User: The target is a STAS/SEC14 domain-containing protein from Rhodobacterales. Where does this antibody Fv sit on it?

Target: MPCRYTLHPDIGILHCRFSGHLHLDDILGFVDRALRDPGHRDGTNILADARALTRLDIDGPAQRRLSDRLVALERWRGMPRSCAIIAAGEPVWSLVGSIVATTSLESPVVFDRFRNPSGALAFVGLNPRLHSDRFGYLPVP

Starting antibody: VH: QVQLVQSGAEVKKPGASVKVSCKAFGYNFIRDVIHWVRQAPGQGLEWVGWILPIKGFTRYAQKFQGRVTMTRDTSISTAYMELSRLRSDDTAVYYCARQNIFTKEGLDSWGQGTMVTVSS VL: DIQMTQSPSSVSASVGDRVTIACQASQYIYDKLNWYQQRPGKAPQLLIYKASNLRSGVPSRFSGSGSGTDFTLTINSLQPEDFATYYCQQSNSLPWTFGGGTKLEIK

Structure prediction before any mutation:
């Protein structure tokens, strides 16, 4: 499946995995489903792994629509939270950066992007030495 | 070390406004949440609201909505809380406190408090 | 709003005693419960977060337990510096709310 998530309510994490070829509607449908999950409580941090994406077909207008949807959905939450996005390289790296920059102007979510899981885990309040295995990531020494 | 230093005590008349400052040292001010909590003399603690300095977003307890405004100046690592239309039951020590947004480990650093006295 | 009920409101104890303070939430708050110590004339200080995690630098004689609605702070072998007021606080929902406090006095 091109968009999957796992909730970890015990550590307050929504772990998202993106793979293959995505268009705007794939992402919008996914975001709407994840937000309706009862386990996605206020203050849940987001760990998004986009390293398996091969293509992300989102032009300028589509990026704006995605950012607007994320902003609108976040206004109903009372707790600030972090979102770490892991991306391996271009063109996904730059597209993620553009979406993050646009969304950050109007969202209380603190975003950043990372090339590797260890920085991303720390950014969502986890210890890479203790939590990497839980997400199927390589152990940190 | 993380340190929050607040402005000095204030005496105000009913109907006036007060603006308390909270200057941060020893951490990245813009990325952590600043909460405001008050304590009336001899009483417990009451949450007023929070501000996220990186973006200026705020959330207030409903009881203060319309009377409180939280702002910040990131160039001097300072948060502010302004409370308007003061009344005698606003007499309290007002604290600023930091929360790490990533780990969510409670209010782990507190300012020394600012006494605000409202009397006619 | 979630109401936090602490008991007892005050307790007299001697150095070396074991003291237990209870905190009850009006709604299920999972482990989203923090404990603070406030000495007279001072700001509160965080002792315990997420019900049972001891903040770095806090003596091991302090411990927290509980989940859901019922929580406990335990102080083993009281020291002179532990005579203070203790507050629980829920961080599950806004507005954040504090218990009424428990004043720990020297006997």
């Amino acid at each position: 499946m091109p968009c999957r998530y796992t909730l970890h309510p015990d550590i307050g994490i929504l772990h998202c995995r993106f793979s293959g070829h995505l268009h705007l509607d794939d992402i919008l449908g996914f975001v709407d489903r994840a937000l309706r999950d009862p386990g996605h409580r206020d203050g849940t941090n987001i760990l998004a792994d986009a390293r398996a994406l091969t293509r992300l077909d989102i032009d300028g207008p589509a990026q704006r629509r995605l950012s607007d949807r994320l902003v609108a959905l976040e206004r109903w939450r009372g707790m600030p939270r972090s979102c770490a996005i892991i991306a391996a390289g271009e063109p996904v790296w730059s597209l993620v950066g553009s979406i993050v920059a646009t969304t950050s102007l109007e969202s209380p979510v603190v975003f950043d992007r990372f090339r590797n899981p260890s920085g991303a885990l720390a950014f969502v309040g986890l210890n890479p030495r203790l939590h990497s295995d839980r997400f199927g990531y390589l152990p940190v020494p | 070390q993380v340190q929050l230093v607040q402005s000095g005590a204030e005496v105000k008349k009913p109907g006036a406004s007060v603006k308390v400052s909270c200057k941060a040292f020893g951490y990245n001010f813009i990325r952590d949440v600043i909460h405001w909590v008050r304590q009336a003399p001899g009483q417990g603690l009451e949450w007023v609201g929070w501000i996220l300095p990186i973006k200026g977003f705020t959330r207030y307890a409903q009881k203060f909505q319309g009377r409180v405004t939280m702002t910040r100046d990131t160039s001097i690592s300072t948060a502010y809380m302004e409370l308007s239309r003061l009344r005698s039951d606003d007499t309290a020590v007002y604290y600023c406190a930091r929360q790490n947004i990533f780990t969510k480990e409670g209010l782990d650093s507190w300012g020394q408090g600012t006494m605000v006295t409202v009397s006619s | 709003d979630i109401q936090m009920t602490q008991s007892p409101s005050s307790v007299s104890a001697s150095v070396g005693d074991r003291v237990t303070i209870a905190c009850q939430a009006s709604q299920y708050i999972y482990d989203k419960l923090n404990w603070y110590q406030q000495r007279p004339g001072k700001a509160p200080q965080l002792l315990i977060y997420k019900a049972s995690n001891l903040r770095s630098g806090v003596p091991s004689r302090f411990s927290g337990s509980g989940s859901g609605t019922d929580f406990t702070l335990t102080i083993n072998s009281l020291q002179p510096e532990d005579f203070a007021t203790y507050y629980c606080q829920q961080s599950n929902s806004l507005p954040w709310t504090f218990g009424g406090g428990t004043k720990l006095e020297i006997k």

Reply: It covers several loops and the adjoining helices and strands. All structures and outcomes here are computed predictions, with nothing measured in a lab. H: and L: mark the antibody's heavy and light chains, target residues have no prefix, and numbering is sequential along each chain.

User: What happens with H:I101→L and L:S93→K?

Reply: H:I101 in CDR-H3 rests against P80, R81 and V110, while L:S93 has no stable contact. The pair is predicted to be very helpful and becomes the best design so far. Leucine keeps the same partners and the lysine stays free, but H:H35 now meets M79, H:W50 packs against G78, and L:K32 hydrogen-bonds to the D42 backbone. Leucine's shape may seat the interface better, though neither swap is tested alone.

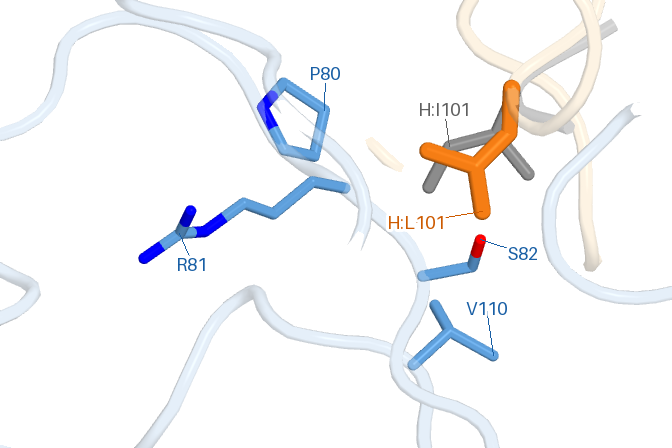
H:I101→L beside P80, R81 and V110, with the old side chain gray, the new one orange and target residues blue. Here and below, any dashes link polar atoms that lie close in one sampled model; the text counts only contacts that most of the models share.

User: And adding L:N92→D?

Reply: L:N92 in CDR-L3 only grazes D42. This swap is predicted to be helpful and is carried forward. Aspartate forms a salt bridge with R41, so the gain probably comes from pairing charges with almost no change in size.

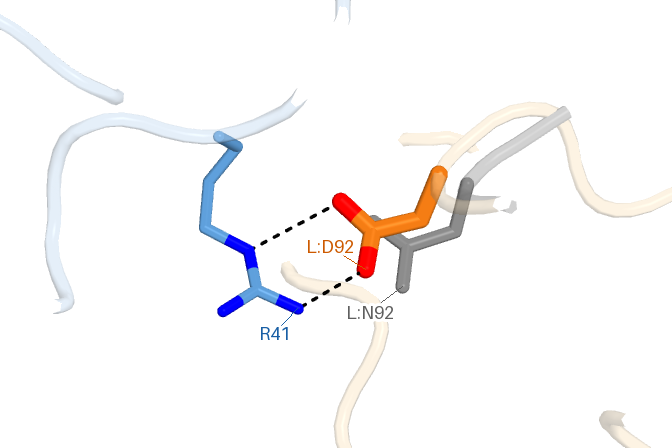
L:N92→D beside R41.

User: What about H:K55→S?

Reply: H:K55 in CDR-H2 hydrogen-bonds to the backbone of S104, S107 and V109. Replacing it is predicted to be very harmful, so lysine stays. Serine bonds only to S107, and H:F57 loses E106, although H:R31 gains a salt bridge with D112. Lysine's long reach and charged tip likely gather backbone carbonyls that serine cannot span.

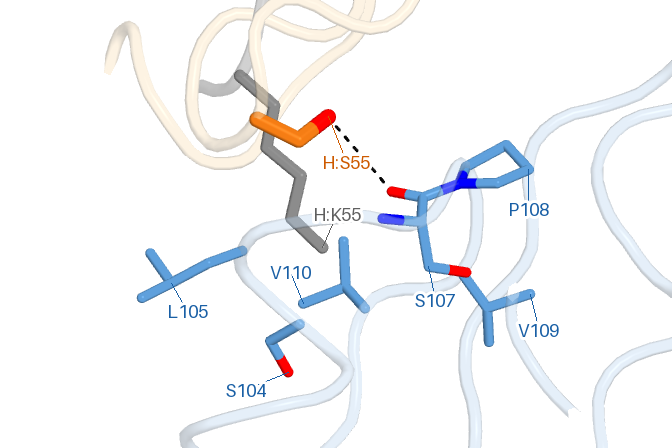
H:K55→S with S104, S107 and V109.

User: How does H:L101→P fare?

Reply: The leucine lies against P80, R81 and V110. Proline is predicted to be very harmful and is dropped. No reliable binding pose emerges, so there are no new contacts to read. Proline restricts the backbone and lacks an amide hydrogen, which may distort CDR-H3.

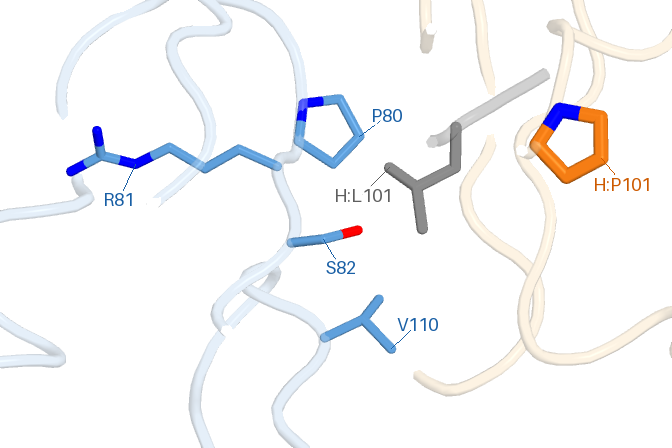
H:L101→P near P80, R81 and V110.

User: Suppose H:L101→W comes with L:Y30→E?

Reply: H:L101 covers that same patch, and L:Y30 in CDR-L1 leans on P9 and R41. This mutant is predicted to be very harmful and is set aside. Tryptophan adds S82 and glutamate makes a salt bridge with R41, but H:F102 loses N45 and S82, and H:T103 loses G125. The large ring may displace its loop neighbours, though the tyrosine's loss could also matter.

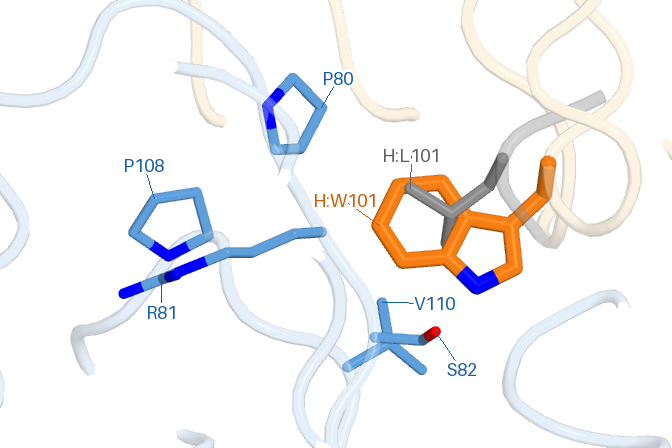
H:L101→W among P80, R81, S82 and V110.

User: What do H:F57→K and H:F102→D do?

Reply: H:F57 lies along E106, S107 and P108. H:F102 touches S82 and F123, and its backbone bonds to N45. Together the swaps are predicted to be very harmful, and both phenylalanines stay. The complex cannot be modelled with confidence. Charged groups are probably poor substitutes for aromatic packing, but either swap could be responsible.

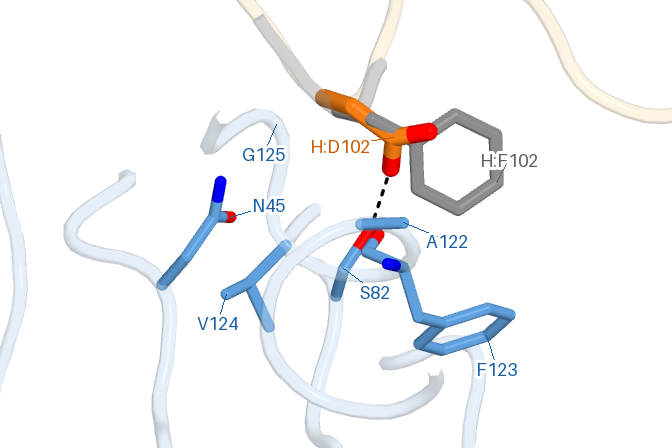
H:F102→D near N45, S82 and F123.

User: And H:W50→R with H:R59→S?

Reply: In CDR-H2, H:W50 covers G78, M79 and P80 and bonds to the G78 backbone, while H:R59 bonds to the R77 backbone. The combination is predicted to be very harmful and is discarded. The antibody shifts: the new arginine pairs with D42 and touches M79, serine makes no lasting contact, and H:K55 loses its bonds to S104 and S107. A new salt bridge apparently cannot repay the lost packing and backbone bonds.

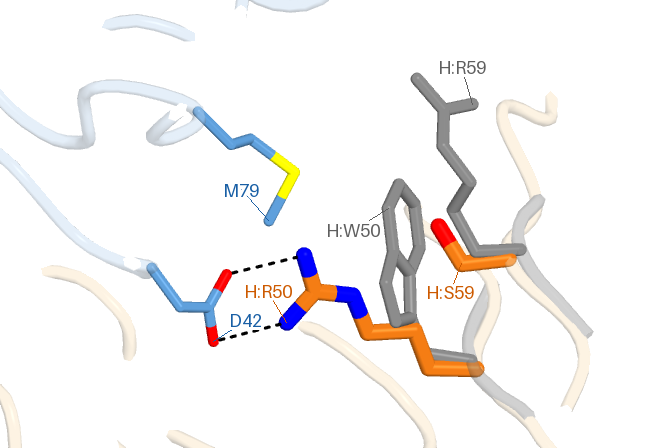
H:W50→R and H:R59→S with D42 and M79, the old binder overlaid on the new pose.

User: What about H:L52→S plus L:Y30→A?

Reply: H:L52 contacts P108, and L:Y30 contacts P9 and R41. Shrinking both is predicted to be very harmful, so neither swap is kept. The prediction settles on no dependable pose. Lost packing in separate parts of the site is a plausible cause, with each swap's share unknown.

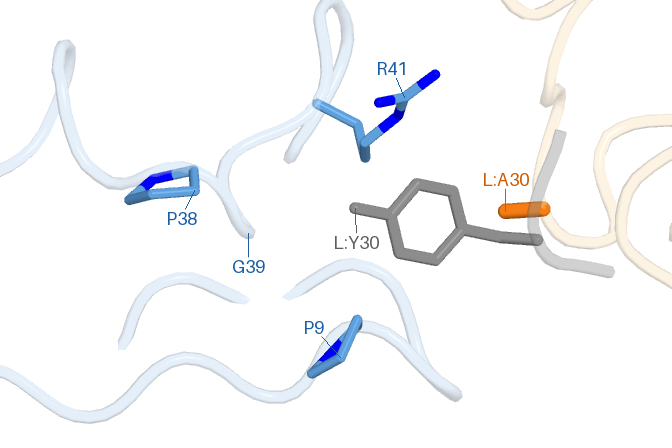
L:Y30→A near P9 and R41.

User: How about H:D32→S and L:D31→N?

Reply: H:D32 in CDR-H1 has no regular partner, and L:D31 in CDR-L1 just brushes D10. This mutant is predicted to be helpful and becomes the best design so far. Asparagine bonds to the D10 backbone and H:L52 gains P80, while H:K104 stops packing against G43. Removing a negative charge beside D10 may ease repulsion, though the heavy-chain swap could contribute.

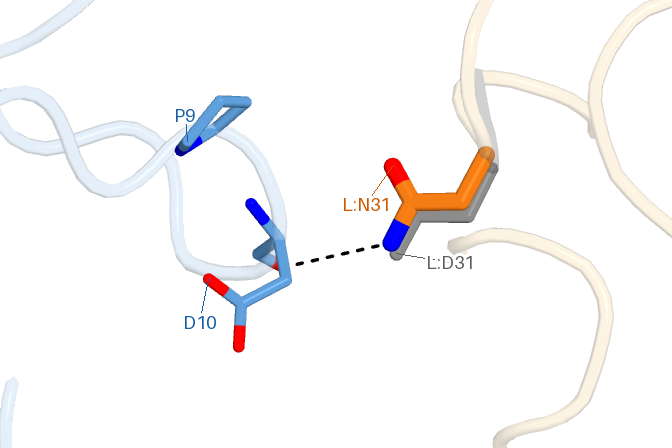
L:D31→N beside P9 and D10.

User: What if H:K55→S is paired with L:Y30→F?

Reply: The lysine still holds the backbone of S104, S107 and V109, and the tyrosine rests on P9 and R41. These swaps are predicted to be very harmful and are left out. Serine hardly reaches S107, and phenylalanine retains only R41. Given its earlier effect alone, H:K55→S probably explains much of the loss.

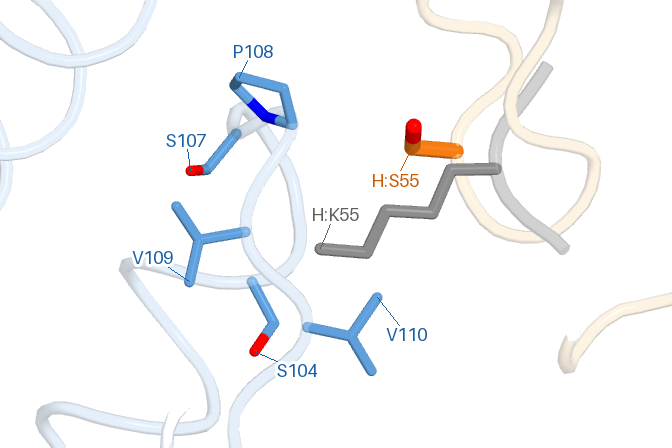
H:K55→S near S104, S107 and V109.

User: And H:L52→F with H:K104→W?

Reply: H:L52 touches P80 and P108. H:K104 in CDR-H3 hydrogen-bonds to N45 and the backbone of G43 and P80. The pair is predicted to be very harmful and is rejected. Phenylalanine adds V110, but tryptophan merely rests against N45, and H:K55 loses its bonds to S107 and V109. The missing lysine bonds likely matter, and extra bulk at either position may disturb the fit.

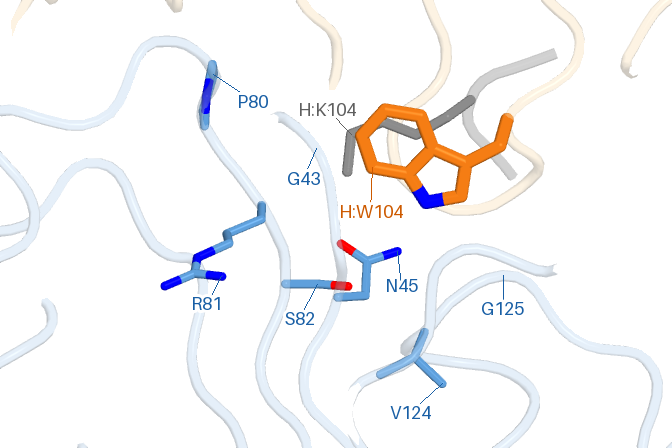
H:K104→W among G43, N45 and P80.

User: What does L:Y30→W do alone?

Reply: Tyrosine sits against P9 and R41. Tryptophan is predicted to be harmless, with no clear gain, so tyrosine remains. The new ring keeps R41 but not P9, suggesting that another large aromatic can serve here.

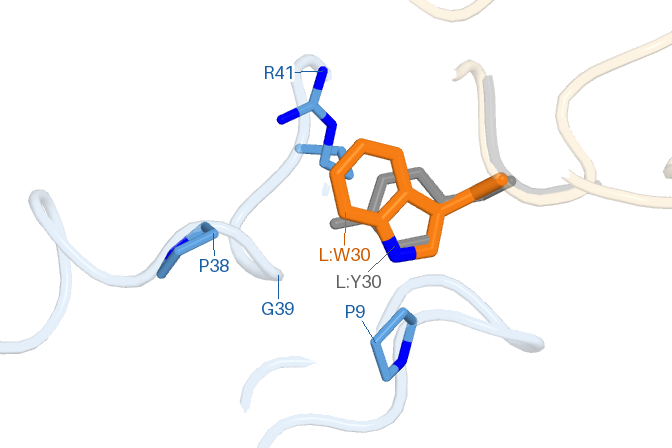
L:Y30→W beside P9 and R41.

User: How do H:I30→T and L:K32→Q fare?

Reply: H:I30 makes no persistent contact, and L:K32 now only skims P9, R41 and D42. The swaps are predicted to be harmless, changing little, and are not adopted. Neither new side chain engages the target steadily; elsewhere H:K55 gains P108 and H:H35 loses M79. Both swapped positions seem peripheral.

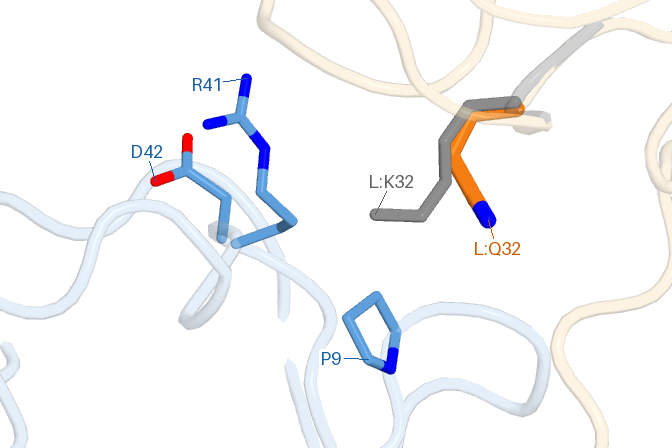
L:K32→Q near P9, R41 and D42.

User: What about H:L101→P together with H:K104→R?

Reply: H:L101 packs against P80 and V110, while H:K104 bonds to G43, N45 and P80. This mutant is predicted to be very harmful and goes no further. It yields no trustworthy pose, just as with proline alone, so it says little about whether arginine could replace the lysine.

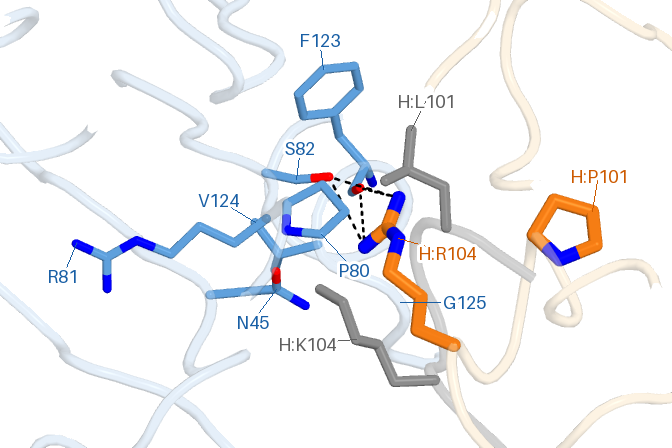
H:K104→R and H:L101→P near N45, P80, R81 and S82.

User: And H:R59→N with L:K50→M?

Reply: H:R59 now bonds to the backbone of R75 and R77, and L:K50 in CDR-L2 lightly touches D10 and I11. The change is predicted to be harmful and is not kept. Asparagine only grazes G78, and methionine D10. New bonds from L:Y30 to the P38 backbone and L:K32 to the P9 backbone do not compensate. Asparagine is probably too short to stand in for arginine, although the swaps are not separated.

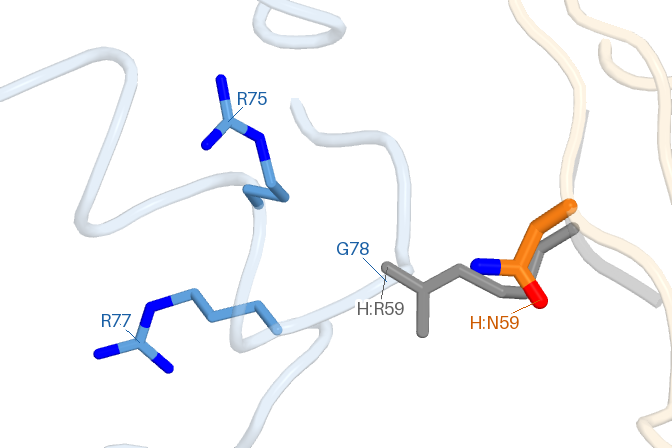
H:R59→N with R75, R77 and G78.

User: What happens with L:K50→R?

Reply: The lysine has only glancing contact with D10 and I11. Arginine is predicted to be harmless but no real improvement, so lysine stays. It just brushes D10, and keeping the charge at the rim presumably changes little.

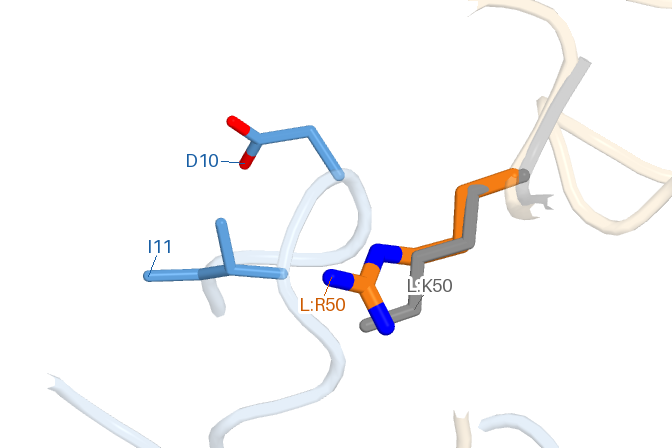
L:K50→R near D10 and I11.

User: And H:Q99→V?

Reply: H:Q99 in CDR-H3 scarcely reaches M79. The swap is predicted to be harmless, about level with the best design so far, which stands. Valine has no stable target contact, while H:K104 regains packing against G43. The glutamine seems to contribute little directly.

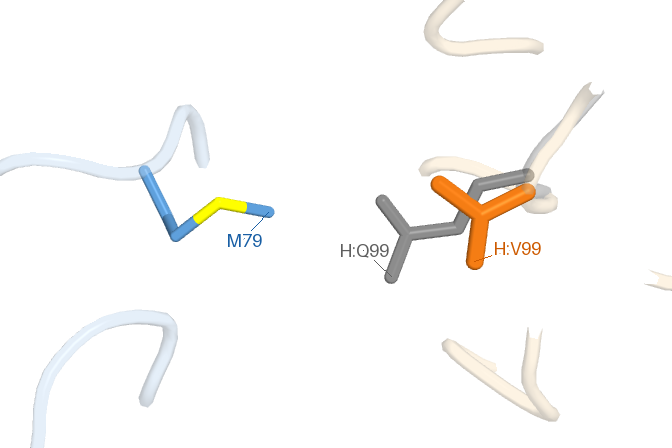
H:Q99→V near M79.

User: Which design is best overall?

Reply: The one carrying H:D32→S, H:I101→L, L:D31→N, L:N92→D and L:S93→K. Its interface is confidently modelled and predicted to be far better than the starting one.

Its sequences: VH: QVQLVQSGAEVKKPGASVKVSCKAFGYNFIRSVIHWVRQAPGQGLEWVGWILPIKGFTRYAQKFQGRVTMTRDTSISTAYMELSRLRSDDTAVYYCARQNLFTKEGLDSWGQGTMVTVSS VL: DIQMTQSPSSVSASVGDRVTIACQASQYIYNKLNWYQQRPGKAPQLLIYKASNLRSGVPSRFSGSGSGTDFTLTINSLQPEDFATYYCQQSDKLPWTFGGGTKLEIK

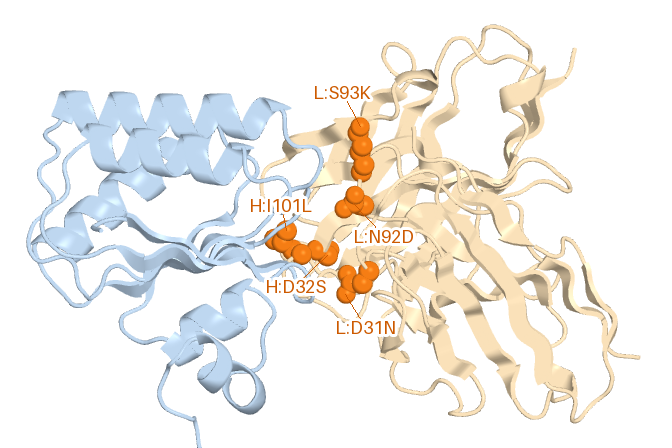
The whole final complex, target pale blue and binder pale orange, with side chains that differ from the start as orange spheres.

User: What does this target want from a binder?

Reply: The predictions favor a hydrophobic centre, with H:W50, L:L94 and L:W96 over the loop from G78 to P80, and leucines at H:52 and H:101 linking P80 to P108 and V110. Aromatic rings at H:57, H:102 and L:30 extend that packing. They also favor long, positively charged side chains that reach the target's backbone, most clearly H:K55, and probably H:K104 and H:R59. On the light chain, aspartate at L:92 suits R41, and a neutral amide at L:31 appears to suit D10.

They argue against proline at H:101 and serine at H:55. From paired swaps, and so less certainly, they also disfavor replacing the interface rings with charges, shrinking the packing residues, or putting tryptophan at H:101 or H:104. There appears to be more freedom at H:30, H:99, L:32 and L:50, which touch the target lightly or not at all.